Our target is an archaeal TIGR04076 family protein: MEILLKNVYVGIFINHVFYQDAVIEMIDMHEVKITVLKRFHPSDVFEKSPATPVEPMGACGAFADGQEFISKGGVMPKEFPCTTAWITLYPNVRVLSFGGDIPWFKEKRVSITCCPDGLRPVIFKVERI

Our starting binder is an antibody Fv: VH: QVQLQESGPGLVKPSETLSLTCTVSGFSISGYHWHWVRQAPGKGLEWLGVIYENGATNYNTPFTSRLTISVDTSKNQFSLKLSSVTAADTAVYYCARQSGSALDHWGQGTLVTVSS VL: EIVLTQSPDFQSVTPKEKVTITCRASQSVSKDLHWYQQKPDQSPKLLIKHATTLQSGIPSRFSGSGSGTDFTLTINSLEAEDAATYYCQQVAAFPYTFGQGTKLEIK

The predicted pose of the binder on its target:
């Protein structure tokens, strides 16, 4: 038996199904596109690095500029190369995939965020499509 | 000291699958990204693809339907399978380690000839 | 796909001379360009990463410069062991691509 929930979660919490007269619709999870907008080199972020890397660093080597990924069902795309970056993207992906919007942007369906690397961050655009 | 060594059959028949293994020694395969690059006789270098630390892959466009790169962390190895080969796939195949974004260690390379 | 065009394709060079090899990208690659040396019958060896950074263990006579679309590998005072083919590689966009190579011979 599938239970389908439609639209609004406010003021509702999940209970046991009572005497099966209710039709519950599946919640459509939107696909979310993730785009690599910019990869910073450490010299782009700091004139003088606040910590010394073991080896000289450039921009992140796991992503390329303009690279795109599609998240389906709120899940990390199979080809997504960095689980650590996914962890910081996931809250945005989750909100957008359920049809929510990020309240501090005027644009709907989008968020701008980054990976957790503070010396050479990768900037992502996350879009509900 | 990091060393990479390619191994596999040097002769493969057309339409069959080319299969190579790169054995990594002196360092754990975990924590890095791993590449395959090939070089046809007398020609330049051609990037084939990468497998990332988390197991995700990215392949050069002409190979997306034929190429599989995989990793076996228990054996400290990663591998390449290229299906439906033709004479155009005859090349020296290199495995390489990515550190940062550069390929800082390369295997010695292995010649694979595709011939009847 | 980003095409990297090296110049010259081939150069015969006298020892002790300064050698310049160029790599031109069909669109900006920022500093996401690396240089490799491949001696006859050997695998490639990383020389320069991120356009300008000398790889550990590489002689100081090698240097790299450039950003965006135009890059240069320089060998100050060429030595006999530098006879090789040199490749640039971009890693700014997929697929990753190499230049066609520049072969240096000693004479």
């Amino acid at each position: 038996m599938e239970i389908l929930l439609k639209n609004v979660y406010v003021g509702i919490f999940i209970n046991h199904v009572f005497y099966q007269d209710a039709v519950i619709e599946m919640i459509d999870m939107h696909e979310v596109k993730i785009t690599v907008l910019k990869r910073f080199h450490p010299s782009d972020v700091f004139e003088k690095s606040p910590a010394t890397p073991v080896e000289p660093m450039g921009a992140c080597g796991a992503f390329a500029d303009g690279q795109e990924f599609i998240s389906k069902g709120g899940v990390m795309p199979k080809e997504f190369p960095c689980t650590t970056a996914w962890i910081t993207l996931y809250p945005n992906v989750r909100v957008l995939s359920f049809g929510g919007d990020i309240p501090w942007f005027k644009e709907k369906r989008v968020s701008i965020t980054c990976c957790p690397d503070g010396l050479r961050p990768v900037i992502f655009k996350v879009e509900r499509i | 000291q990091v060393q990479l060594q390619e191994s596999g059959p040097g002769l493969v028949k057309p339409s069959e699958t080319l299969s190579l293994t790169c054995t990594v020694s002196g360092f754990s395969i975990s924590g890095y990204h791993w590449h395959w690059v090939r070089q046809a006789p007398g020609k330049g270098l051609e990037w084939l693809g990468v497998i990332y630390e988390n197991g995700a892959t990215n392949y050069n466009t002409p190979f997306t339907s034929r190429l599989t790169i995989s990793v076996d962390t228990s054996k400290n190895q990663f591998s390449l399978k290229l299906s439906s080969v033709t004479a155009a796939d005859t090349a020296v195949y290199y495995c390489a380690r990515q550190s940062g974004s550069a390929l800082d260690h390369w295997g010695q390379g292995t010649l694979v000839t595709v011939s009847s | 796909e980003i095409v990297l065009t090296q110049s010259p394709d081939f150069q015969s060079v006298t020892p002790k001379e300064k050698v310049t090899i160029t790599c031109r990208a069909s669109q900006s690659v920022s500093k996401d360009l690396h240089w490799y040396q491949q001696k006859p019958d050997q695998s490639p060896k990383l020389l320069i990463k991120h356009a300008t950074t000398l790889q550990s263990g590489i002689p100081s006579r090698f240097s790299g410069s450039g950003s965006g679309t135009d890059f240069t590998l320089t060998i100050n005072s060429l030595e006999a062991e530098d006879a090789a083919t040199y490749y640039c590689q971009q890693v700014a966009a997929f697929p990753y691509t190499f230049g066609q190579g520049t072969k240096l011979e000693i004479k």

Every structure and binding outcome here is a computed estimate, and none has been measured.

We begin with H:Asn54Arg in CDR-H2 (H: and L: mark the heavy and light chains, target residues have no prefix, and each chain is numbered sequentially). The predicted interaction suffers badly. H:Asn54 hydrogen-bonds to the Phe80 backbone and to Thr83 while resting against Pro81. Arginine yields no reliable model of the complex, so we can only infer that it is too long for this spot. The starting design remains our parent sequence.

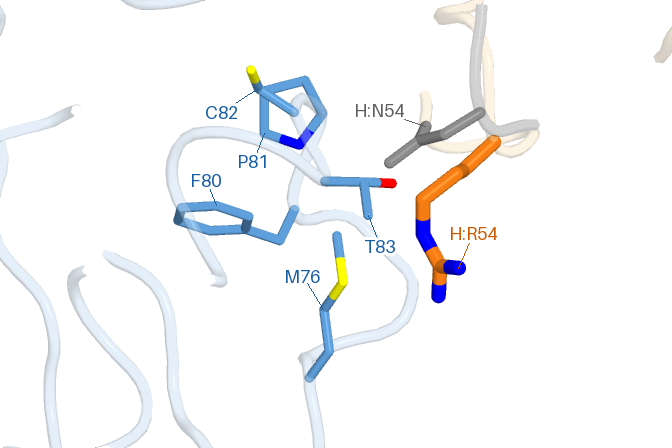
H:Asn54Arg is shown with the old side chain in gray, the new one in orange, and target residues including Phe80, Pro81 and Thr83 in blue. In every panel, a dashed line is a polar contact in that particular model; the text counts only contacts that most of the models share.

For H:Tyr52His, in the same loop, the computed result is far weaker binding. The tyrosine lies against Ala62 and Pro81, whereas the histidine variant cannot be placed on the target with confidence. A smaller, more polar ring may cover these nonpolar residues poorly. We keep the tyrosine.

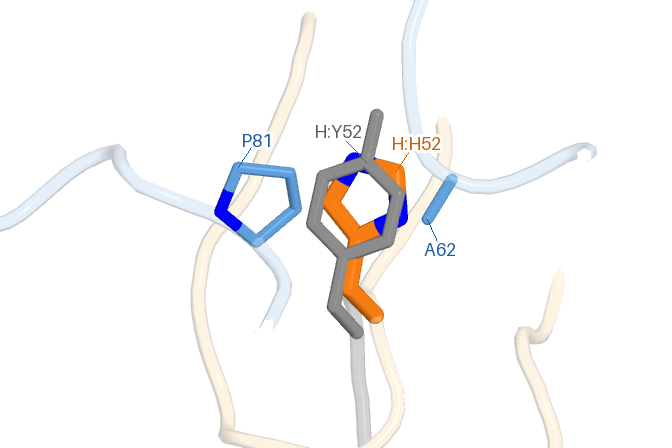
H:Tyr52His appears beside the target's Ala62 and Pro81.

Should the binder carry L:Asp32Tyr in CDR-L1, its affinity is expected to fall sharply. The aspartate, although near the like-charged Asp65, makes a salt bridge with Arg39 and a hydrogen bond to His41. Tyrosine gives no trustworthy structure, plausibly because it removes the charge and adds bulk. The aspartate stays.

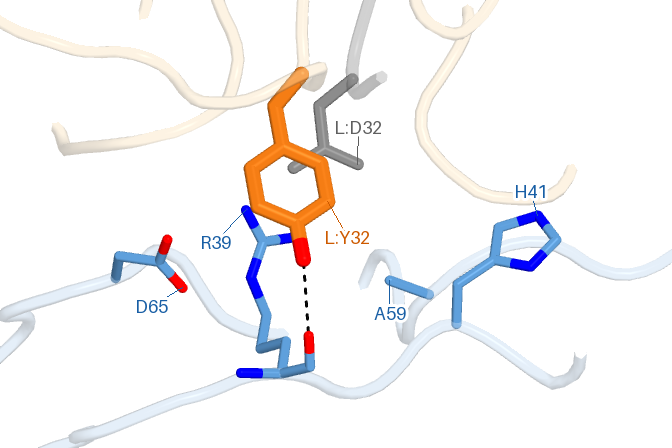
L:Asp32Tyr is drawn with the target's Arg39, His41, Ala59 and Asp65.

L:His50Tyr, in CDR-L2, is predicted to be affinity-enhancing. Histidine sits against Gly58 and hydrogen-bonds to its backbone. Tyrosine does both in this model and also reaches Met57. Glycine leaves the backbone exposed to a flat ring, and the larger ring probably covers more of this loop. The mutation joins the parent sequence.

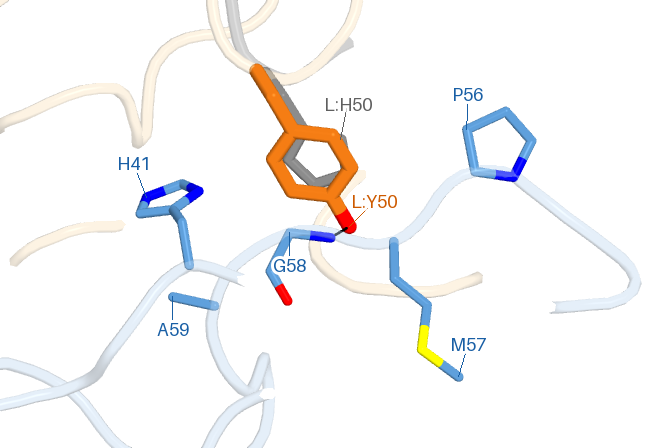
L:His50Tyr is shown with the target's His41 and Pro56 through Ala59.

The next round's variant, H:Gln98Lys in CDR-H3, performs far worse than the parent sequence in the prediction. Both side chains hydrogen-bond to the Gly61 backbone, and H:His33 even gains contact with Ala62, so the contacts do not explain the loss. One possibility is the cost of taking a charged group out of water. We retain glutamine.

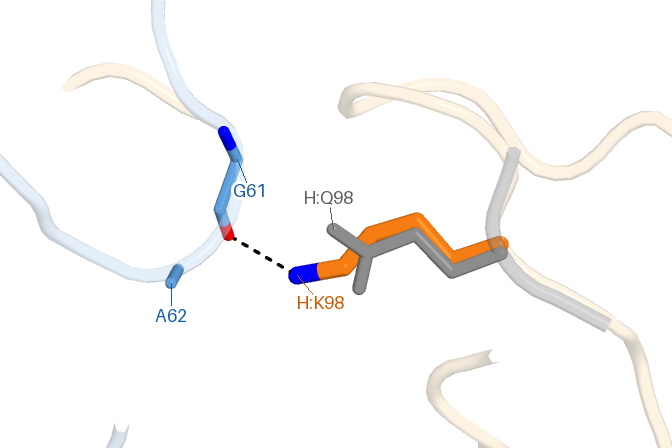
H:Gln98Lys appears with the target's Gly61 and Ala62.

With L:Phe94His in CDR-L3, the modelled interaction benefits. Phenylalanine touches Ala64 and Gln67, while histidine keeps only Ala64. Elsewhere, H:Asn54 picks up a hydrogen bond to the Pro81 backbone. The local contacts offer no clear reason for the gain, though a more polar ring may suit this location. We carry the histidine forward.

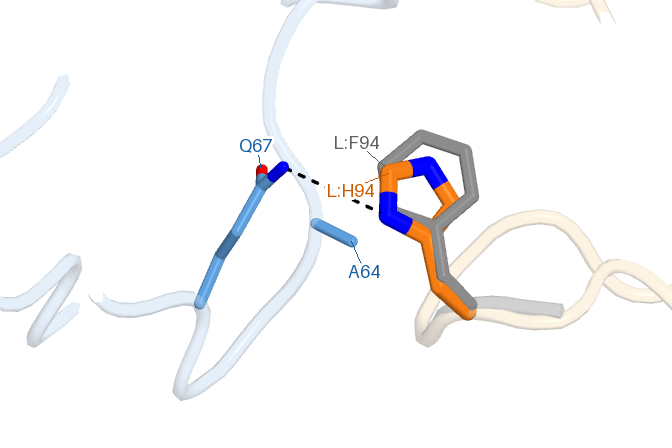
L:Phe94His is drawn beside the target's Ala64 and Gln67.

Computed binding for L:Ser30Thr, in CDR-L1, is essentially unaltered. Serine only grazes His41, and threonine forms a hydrogen bond to it. However, L:Asp32 loses its own bond to His41, and H:Asn54 loses the one to Pro81, so the changes may cancel. The parent sequence stands.

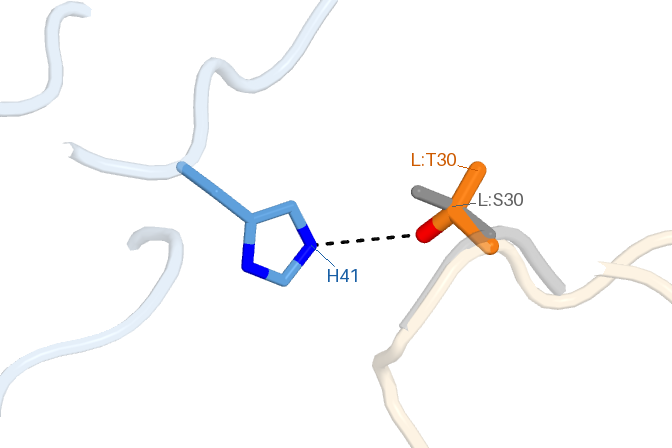
L:Ser30Thr is shown next to the target's His41.

If the binder takes L:Ala93Arg in CDR-L3, its predicted affinity rises. Alanine scarcely reaches Ala64 and Asp65. Arginine lies along Asp65 and hydrogen-bonds to its backbone, which apparently outweighs losing the bond between H:Asn54 and Pro81. A positive charge may also be welcome beside this acidic residue, although no salt bridge is seen. Arginine enters the parent sequence.

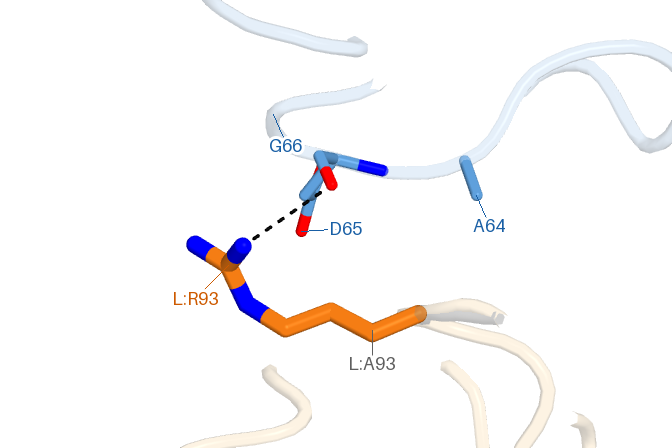
L:Ala93Arg appears with the target's Ala64, Asp65 and Gly66.

On this updated parent sequence, H:Gln98Lys comes up again and is predicted to be affinity-reducing. The drop is clear, if less severe than before. Once more the Gly61 backbone bond survives and H:His33 meets Ala62, leaving the loss unexplained by contacts. Preserving a hydrogen bond does not make two side chains interchangeable, and glutamine stays.

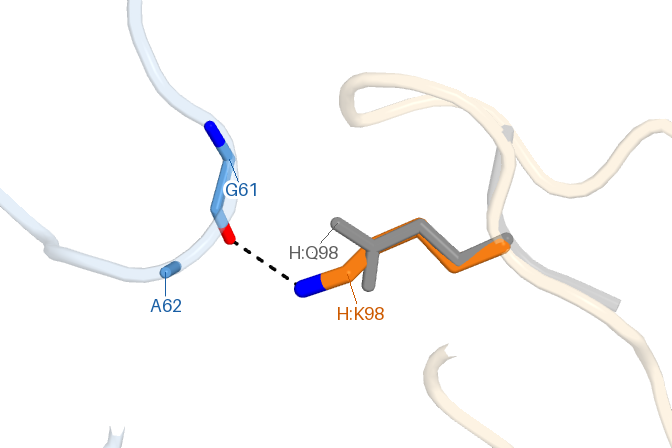
H:Gln98Lys is drawn near the target's Gly61 and Ala62.

In the calculation, H:Ala102Tyr in CDR-H3 performs on par with the parent sequence. Alanine has no consistent contact with the target. Tyrosine brushes Glu55 and Pro56, and the framework residue L:Lys49 gains a salt bridge with Glu55. These additions may be too peripheral to matter, and the mutation is not kept.

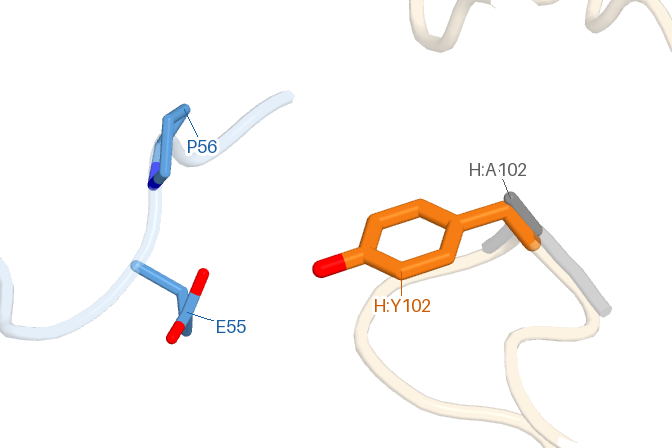
H:Ala102Tyr is shown with the target's Glu55 and Pro56.

With H:Ser99Arg, also in CDR-H3, the predicted interaction is largely unaffected. Serine makes no lasting contact, while arginine leans on Glu55 and forms a salt bridge with it. Such charge pairs often repay little more than the cost of displacing water, which may be the case here. We stay with serine.

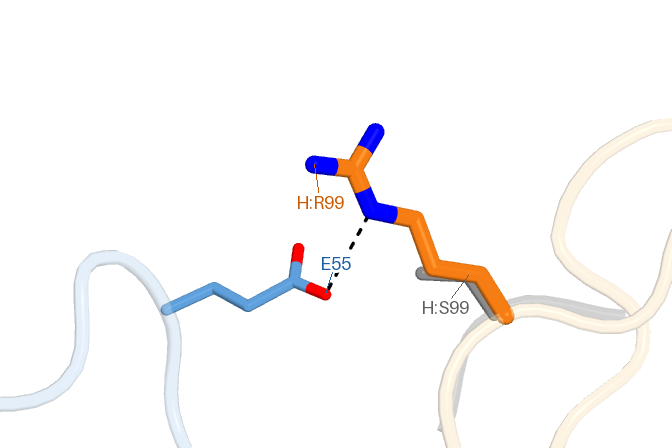
H:Ser99Arg appears beside the target's Glu55.

For L:Ser30Asp in CDR-L1, computed binding is about the same. Serine's faint contact with His41 gives way to a negative charge near the target's Asp44, while neighbouring L:Lys31 gains a salt bridge to Asp44. Repulsion and attraction may offset each other. The parent sequence is unchanged.

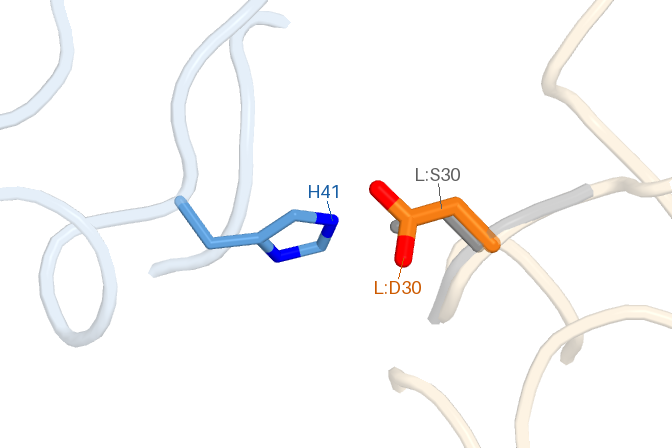
L:Ser30Asp is drawn with the target's His41.

Put L:Asp32Trp into that same loop, and the expected affinity falls steeply. Tryptophan presses against Arg39, His41 and Ala59 and hydrogen-bonds to Asp65, but the Arg39 salt bridge and the His41 hydrogen bond are gone. Elsewhere, polar links form from H:Tyr32 to Glu55, H:Asn54 to Pro81 and L:Lys31 to Asp44. Meanwhile L:Lys49 and L:Thr53 lose contact with Pro56, and L:Tyr50 with Met57. The bulky ring seems both to sacrifice a useful charge pair and to disturb the light chain's fit. We keep aspartate.

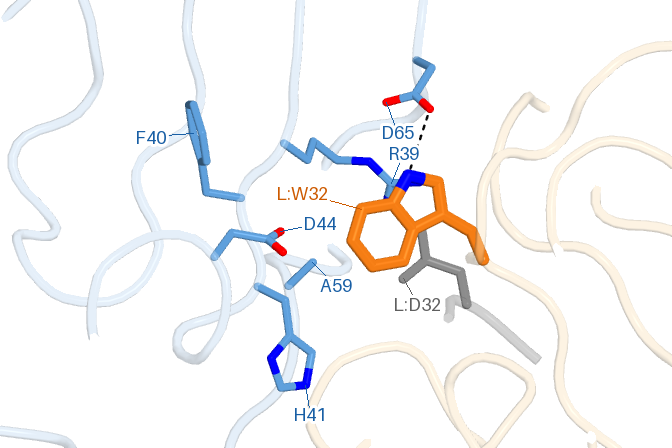
L:Asp32Trp is shown among target residues including Arg39, His41, Ala59 and Asp65.

H:Ser101Met, in CDR-H3, is predicted to be strongly affinity-reducing. Serine just skims Gly61, whereas methionine settles against Cys60 and Gly61. Added contact does not account for a loss, though the longer side chain may crowd the target's loop. Serine remains.

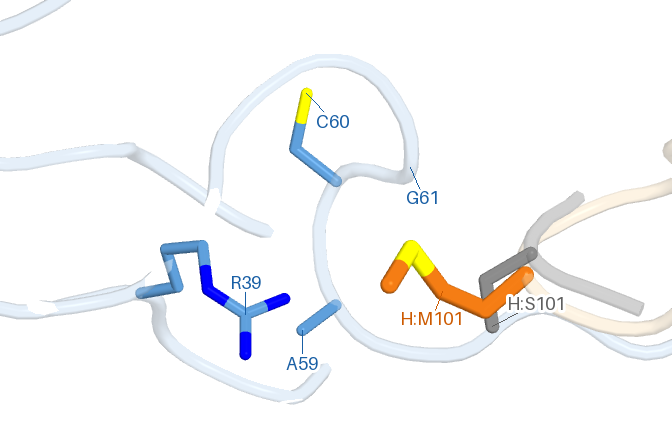
H:Ser101Met appears with the target's Arg39, Ala59, Cys60 and Gly61.

The L:Tyr50Leu variant, in CDR-L2, is modelled as performing worse than the parent sequence. Leucine still meets Gly58 but gives up tyrosine's contact with Met57, and L:Lys49 comes away from Pro56. This suggests that the position needs the reach of a broad ring more than hydrophobicity alone. Tyrosine stays.

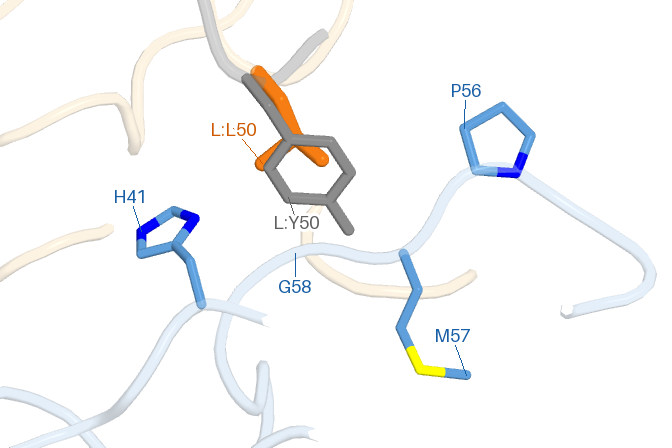
L:Tyr50Leu is drawn with the target's His41, Pro56, Met57 and Gly58.

The best design overall is L:His50Tyr + L:Ala93Arg + L:Phe94His. Its interface is modelled with confidence, and its predicted binding is far better than that of the starting design.

Here is its sequence: VH: QVQLQESGPGLVKPSETLSLTCTVSGFSISGYHWHWVRQAPGKGLEWLGVIYENGATNYNTPFTSRLTISVDTSKNQFSLKLSSVTAADTAVYYCARQSGSALDHWGQGTLVTVSS VL: EIVLTQSPDFQSVTPKEKVTITCRASQSVSKDLHWYQQKPDQSPKLLIKYATTLQSGIPSRFSGSGSGTDFTLTINSLEAEDAATYYCQQVARHPYTFGQGTKLEIK

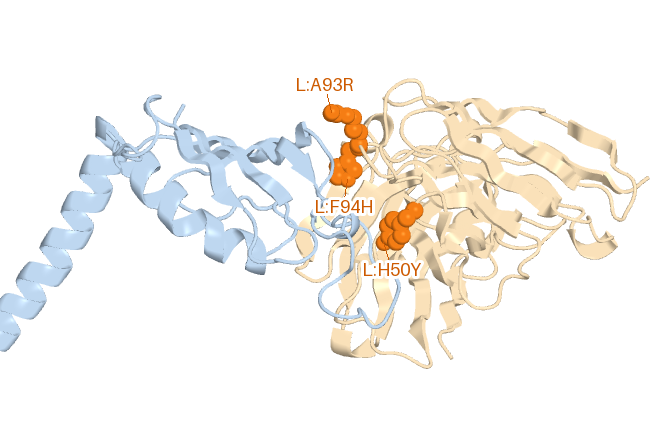
The whole complex shows the target in pale blue, the binder in pale orange, and the side chains of L:His50Tyr + L:Ala93Arg + L:Phe94His as orange spheres.

So what does this target want from a binder? On the light chain, the predictions favor a small acid at L:32 for Arg39 and His41, and a tyrosine at L:50 spanning Met57 and Gly58. They also favor arginine at L:93 along Asp65, and histidine over phenylalanine at L:94 beside Ala64. On the heavy chain, they favor keeping the ring of H:Tyr52 against Ala62 and Pro81, the neutral amides of H:Asn54 and H:Gln98 bonded to the target's backbone, and a small residue at H:101.

They argue against large aromatics at L:32, leucine at L:50, histidine at H:52, long positive side chains at H:54 and H:98, and methionine at H:101. New contacts from L:30, H:99 and H:102 bring no clear predicted gain, so judge each added contact together with whatever it displaces.